# Reading a nanobody interface on a helix-turn-helix protein

A phenylalanine projects from a helix of our target, close to strands that carry several arginines. The target is a helix-turn-helix type 11 domain-containing protein from unclassified Candidatus Bathyarchaeota, possibly just one domain of it, and the binder is a nanobody. Nothing here is measured: all structures and outcomes are computed predictions.

Target: MSTAKLKKDVLKHLQAKPLSLAELAVVMGLKEKRVFRLLRSLFEGSEIAPLRGPDGARKYRTTTEEEKEAAKKAKEGDEEIDDDEDDEEDE

Starting nanobody: QVQLQESGGGLVQAGGSLRLSCAASGSIFSINIAGWYRQAPGKQRELVAVIHKAAPWQADSVKGRFTISRDNAKNTVYLQMDSLRPEDTAVYYCNAEDFDDDGDDYWGQGTQVTVSS

The two are predicted to dock like this:
Amino acid sequence: MSTAKLKKDVLKHLQAKPLSLAELAVVMGLKEKRVFRLLRSLFEGSEIAPLRGPDGARKYRTTTEEEKEAAKKAKEGDEEIDDDEDDEEDE
Amino acid sequence: QVQLQESGGGLVQAGGSLRLSCAASGSIFSINIAGWYRQAPGKQRELVAVIHKAAPWQADSVKGRFTISRDNAKNTVYLQMDSLRPEDTAVYYCNAEDFDDDGDDYWGQGTQVTVSS
């Protein structure tokens, strides 16, 4: 299963509502370590951002188009597009 | 270790403006997420604005009135608050974090903003 496909799945889940790392790992059937690497890649590409709830828990949301444009203008984003060999990173 | 110091709060009339500052000691600008949260009495703390990788975002309730910005040379994050309303009355908190350290973030002590009608 390709990393690019998994990133799209993460975004699909987050479009419905903000989710924590643990919640994403459960709905995707993946280990938290693997999901976090997907989230890091998406954050580097300005596709997601974290937020803190009243309880201090970190959740993730999708970015707006305005956020993506601002990030692109500030620097050239490095969004992972074709990263299929990265499926076996969880141990 | 990062320490955050907020300033710029106070009492202002409705329609007025304030500029909040959050000065960081340490490596806040190697910490790639900074934001402002607010908490009114009896309410939950809510996100007001965030800036990550130089991309600003403001919550719908304040969009068009509040602007977050960052000055890397001064290690400072700002919240420009215009067209203030009584419902903006709250303690405003600066927050900073590193994406790679999701269990650890930094908060300022808070600065009171009071908007009179």

Numbering runs sequentially along each chain, not by an antibody scheme. Each mutant is made from, and compared with, the best design so far, which we call the incumbent.

## 1. H52W

The binder's H52, in CDR2, rests against target F43 and A49. Does predicted binding go up, go down or stay flat with tryptophan here?

Result: Down, by a large margin. The mutant has no reliable modelled placement, so its contacts cannot tell us why. We keep the starting design.

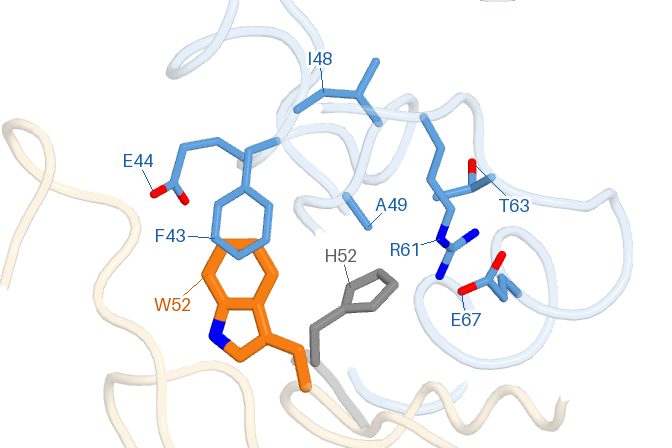
H52W near target F43, A49 and E67, with the old side chain gray, the new one orange and target residues blue. In every panel, a dashed line is a polar contact in that particular model; a bond that most other predictions lack is treated as absent in the text.

## 2. H52W and D105P

Now pair that substitution with proline at the binder's D105, a CDR3 residue that lies against target R52 and forms a salt bridge with it. How does this mutant compare with the incumbent in predicted affinity?

Result: It outperforms the incumbent. The tryptophan touches target F43, S46, A49, T63, E67 and A71 and hydrogen-bonds to E67. Proline gives up the salt bridge but stays against target R52, while binder K53 gains hydrogen bonds to target S46 and the F43 backbone. Since tryptophan alone fares badly, proline makes the difference between these two mutants, perhaps by restraining CDR3. Both substitutions carry forward.

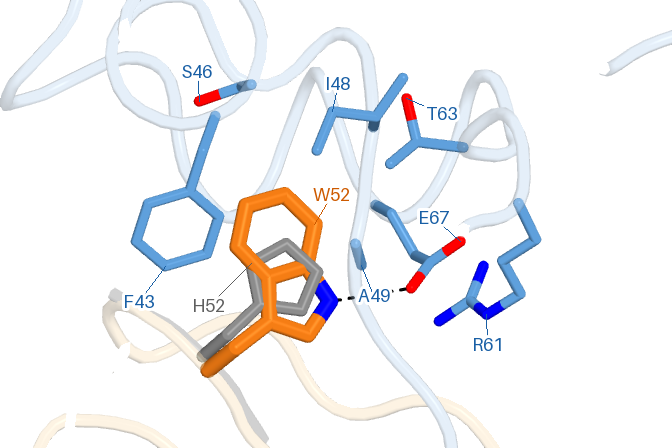
H52W in the double mutant, among target F43, S46, A49, T63 and E67.

## 3. G103A

The binder's G103, in CDR3, makes a backbone hydrogen bond to target R52. What does alanine do to predicted binding?

Result: Nothing notable; it holds steady. Alanine has no lasting target contact, but neighbouring binder D102 picks up a backbone hydrogen bond to the same arginine, which may compensate. Glycine stays.

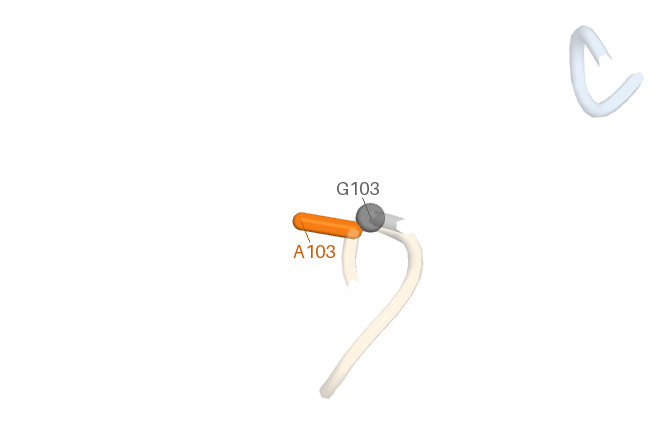
G103A, with no target residue near enough to draw.

## 4. A55F

The binder's A55, in CDR2, sits against target E67. With phenylalanine, is predicted binding up, down or flat?

Result: Sharply down. The ring reaches target S46, A70 and A71, but binder W52 loses touch with target A71, and binder F99 with target P50. Bulk here probably nudges better-placed residues out of position. Alanine stays.

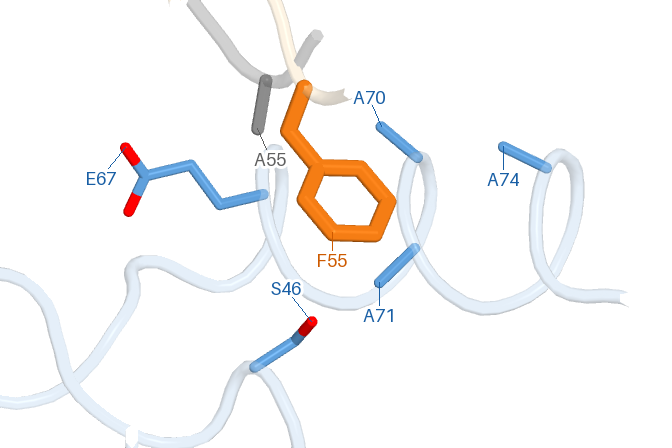
A55F beside target S46, E67, A70 and A71.

## 5. D98F

The binder's D98, in CDR3, hydrogen-bonds through its backbone to target R58. How does a phenylalanine mutant compare in expected affinity?

Result: It falls far short, and no dependable arrangement of the complex emerges. Phenylalanine could in principle make the same backbone bond, so the old contact does not explain the loss. The incumbent stands.

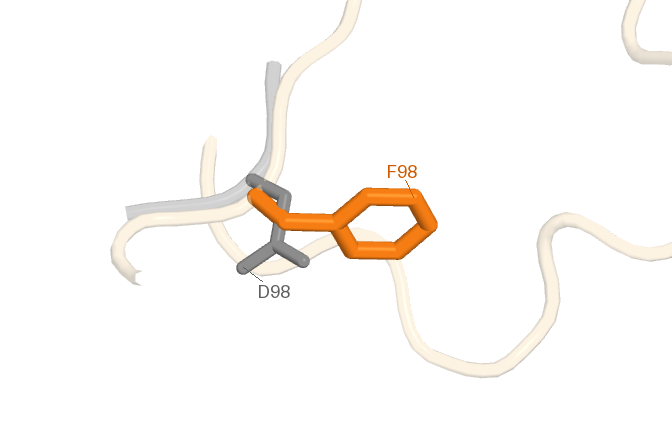
D98F, with no target residue within drawing range.

## 6. I33V

The binder's I33, in CDR1, leans on target F43 and P50. What does trimming it to valine do to predicted binding?

Result: It strengthens it. Valine touches the same two residues, so the contacts offer no explanation; a shorter branched side chain may simply fit this nonpolar spot more easily. I33V joins the incumbent.

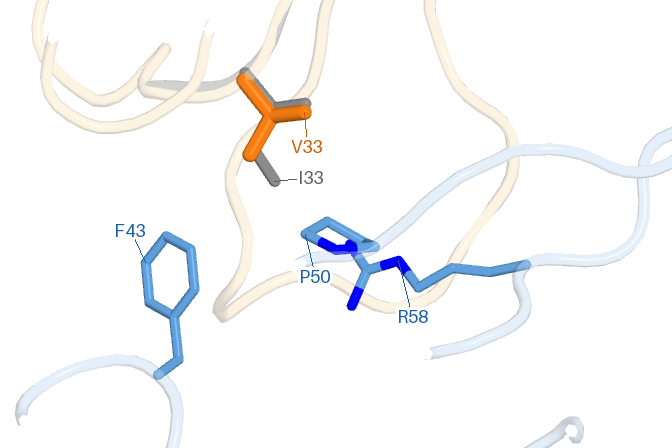
I33V next to target F43, P50 and R58.

## 7. D102P

In the incumbent, the binder's D102 in CDR3 only grazes target L21, R52 and R58. Will proline send predicted binding up or down, or leave it flat?

Result: Up. Proline settles against target F36 and R58, and its backbone hydrogen-bonds to target R52. Binder E97 and W107 also close in on that arginine, though binder D101 and G103 lose backbone bonds. Plausibly the ring both stiffens the loop and offers a nonpolar surface to target F36. D102P carries forward.

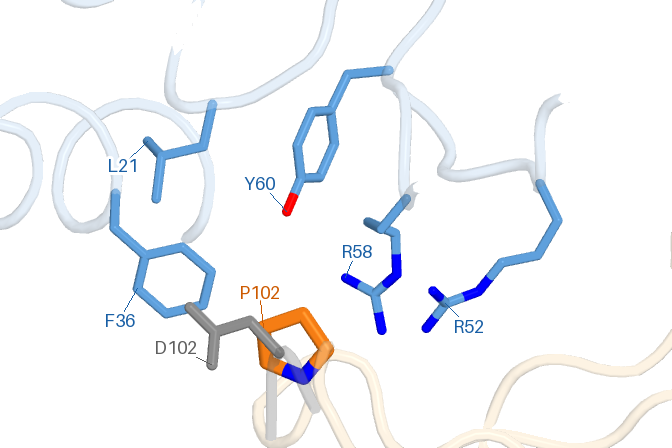
D102P among target L21, F36, R52, R58 and Y60.

## 8. F99Y

The binder's F99, in CDR3, nestles among target F36, L39, R40, F43, I48, P50 and Y60, with a backbone hydrogen bond to R58. Tyrosine adds just a hydroxyl. How does its predicted affinity compare?

Result: It falls well below the incumbent's. Tyrosine hydrogen-bonds to the backbone of target L39 and keeps the R58 bond, but packs only against F43, P50 and Y60. Binder V33 also loses target F43. This largely nonpolar pocket seems to fit phenylalanine too closely to accept a polar addition. We keep F99.

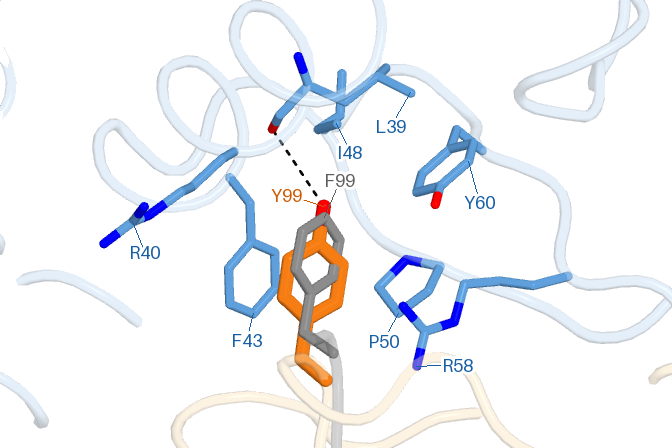
F99Y amid target L39, R40, F43, I48, P50 and Y60.

## 9. F99D

That same pocket around binder F99 includes the positively charged target R40. What does aspartate do to predicted binding?

Result: It weakens it greatly. The nanobody adopts a different pose, in which aspartate forms a salt bridge with target R40 and retains none of the ring's packing. A charge pair is apparently a poor exchange for a filled pocket. The incumbent stands.

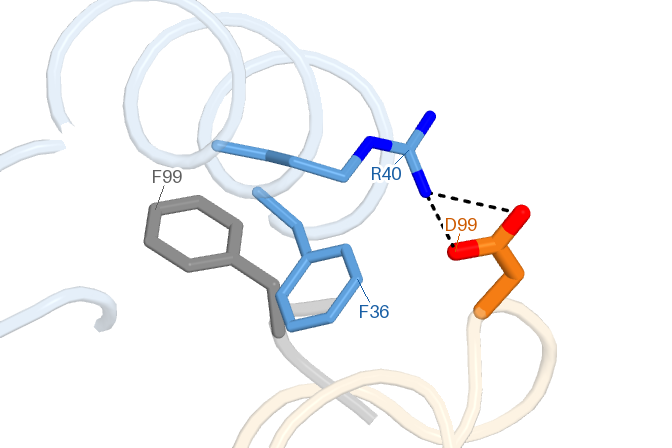
F99D with target F36 and R40, the two designs superimposed.

## 10. N32D

The binder's N32, in CDR1, touches target F43. Swap its amide for a carboxylate: is predicted binding up, down or flat?

Result: Down. Aspartate still touches target F43, so the contacts do not account for the drop. Placing a charge against an aromatic ring may carry a cost in shed water. Asparagine stays.

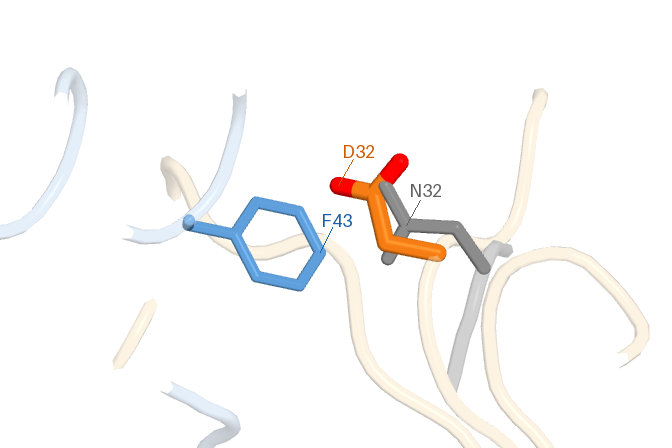
N32D beside target F43.

## 11. W57S and F99M

The binder's W57, in CDR2, lies against target R61 and E67, while its F99 fills the pocket between target F36 and F43. With serine and methionine in their places, how does expected affinity compare?

Result: It falls far short, and the binder cannot be placed with confidence. Two aromatic contacts go at once, so we cannot apportion the loss. Neither substitution is kept.

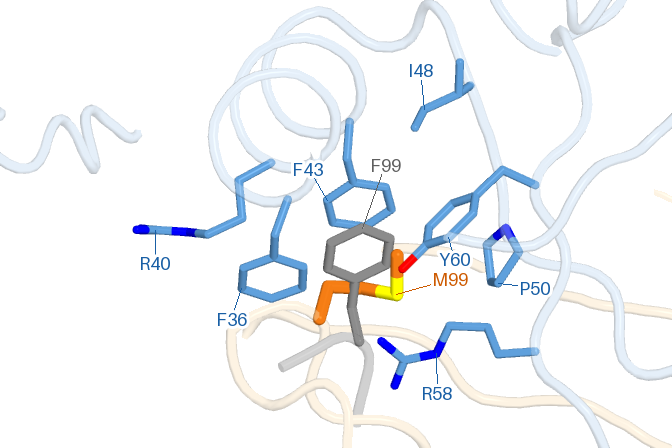
F99M in the double mutant, with target F36, R40, F43, I48, P50 and Y60.

## 12. N32L and D98Y

Binder N32 contacts target F43, and binder D98 makes its backbone bond to target R58. What do leucine and tyrosine together do to predicted binding?

Result: They weaken it severely. Leucine touches target P50 as well as F43, and tyrosine keeps the backbone bond, but binder E97 no longer packs against target R52. The earlier D98F result casts suspicion on the tyrosine, although neither substitution is isolated here. The incumbent stands.

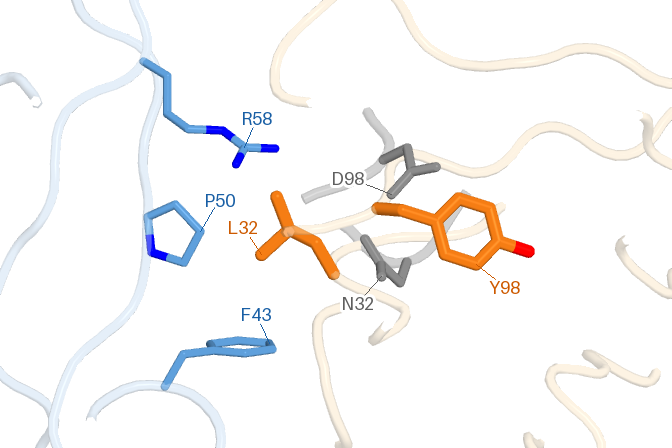
N32L and D98Y, with target F43, P50 and R58.

## 13. W52H

The binder's W52 spans target F43, S46, A49, T63, E67 and A71 and hydrogen-bonds to E67. Restore histidine: up, down or flat for predicted binding?

Result: Flat. Histidine keeps target F43, A49 and the E67 hydrogen bond, while binder L47, K53 and A55 each give up a contact. Tryptophan's extra reach therefore seems to add little in this background, which points again to D105P as the useful half of the earlier pair. With no gain from reverting, W52 remains.

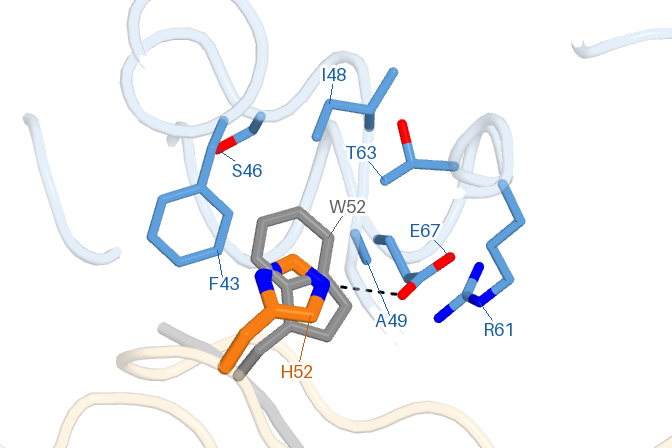
W52H among target F43, S46, A49, T63 and E67.

## 14. F99G

Glycine removes the side chain of binder F99, and with it the ring lying among target F36, L39, F43 and their neighbours. How does the mutant compare in predicted affinity?

Result: It trails the incumbent badly, with no trustworthy placement on the target. An empty pocket and a looser loop are both likely costs. As with tyrosine and aspartate, the loss suggests that phenylalanine anchors the interface, and it stays.

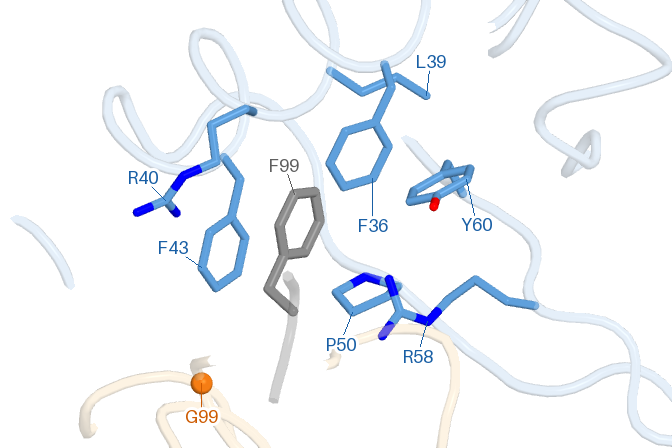
F99G with target F36, L39, R40, F43, P50 and Y60.

## 15. D98G

Binder D98 reaches target R58 through a backbone hydrogen bond. What does removing its side chain do to predicted binding?

Result: It weakens it, though less than phenylalanine does. The backbone bond survives, but binder E97 again stops packing against target R52. Since both bulky and minimal replacements lose ground, aspartate may help shape CDR3 or complement the nearby target arginines. D98 stays.

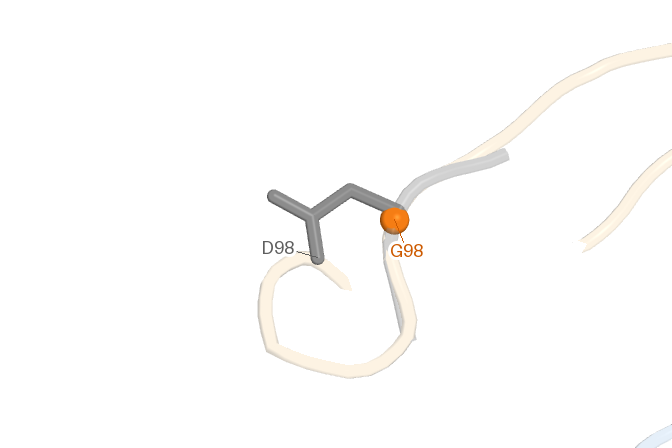
D98G, with no target residue close enough to show.

## 16. V50K and P105G

The binder's V50, in CDR2, has no consistent target contact, and its P105 rests on target R52. With lysine and glycine in their places, is predicted binding up, down or flat?

Result: Far down. Lysine forms a salt bridge with target E67 but also presses against the like-charged R61, and binder W52 loses its packing and hydrogen bond with E67. Glycine only brushes target R52. Charge repulsion, competition for the glutamate and a more flexible CDR3 could each contribute; we cannot separate them. Neither substitution is kept.

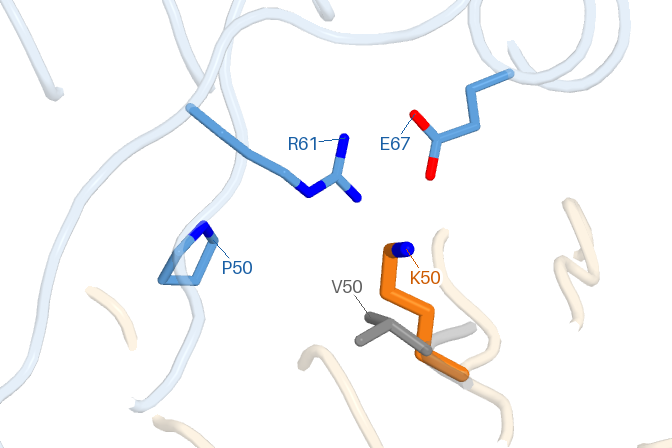
V50K in the double mutant, near target P50, R61 and E67.

## Which design comes out on top?

The best design is mutant 7, which carries I33V, H52W, D102P and D105P. Its predicted binding is far better than that of the starting nanobody, and its interface is modelled with confidence.

Final nanobody: QVQLQESGGGLVQAGGSLRLSCAASGSIFSINVAGWYRQAPGKQRELVAVIWKAAPWQADSVKGRFTISRDNAKNTVYLQMDSLRPEDTAVYYCNAEDFDDPGDPYWGQGTQVTVSS

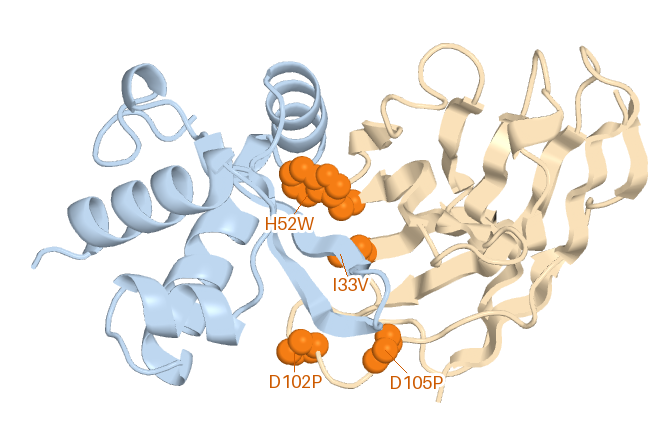
The whole final complex, with the target pale blue, the binder pale orange and the side chains that differ from the start as orange spheres.

## What does this target want from a binder?

Above all, the predictions favor phenylalanine at binder position 99, filling the pocket formed by target F36, L39, R40, F43, I48, P50 and Y60. Adding a hydroxyl, introducing a charge or removing the side chain each costs heavily.

Around target R52 and R58, they favor a CDR3 that combines acidic residues with prolines. Binder E97 pairs with both arginines, D100 pairs with target R40, and D98 is preferred to phenylalanine or glycine. Prolines at 102 and 105 supply packing and probably rigidity, while framework Y37 and W107 also lie against target R52.

At target F43, the predictions favor valine over isoleucine at binder 33 and neutral asparagine over aspartate at 32. In the final background, either histidine or tryptophan serves at binder 52, each hydrogen-bonding to target E67. Binder 55 does better small, and W57 covers target R61 and E67, although it is never tested alone.

They argue against aromatic bulk at binder 55 or 98, and against combining lysine at 50 with glycine at 105. A new hydrogen bond or salt bridge is no assurance of better predicted binding when it comes at the expense of close packing.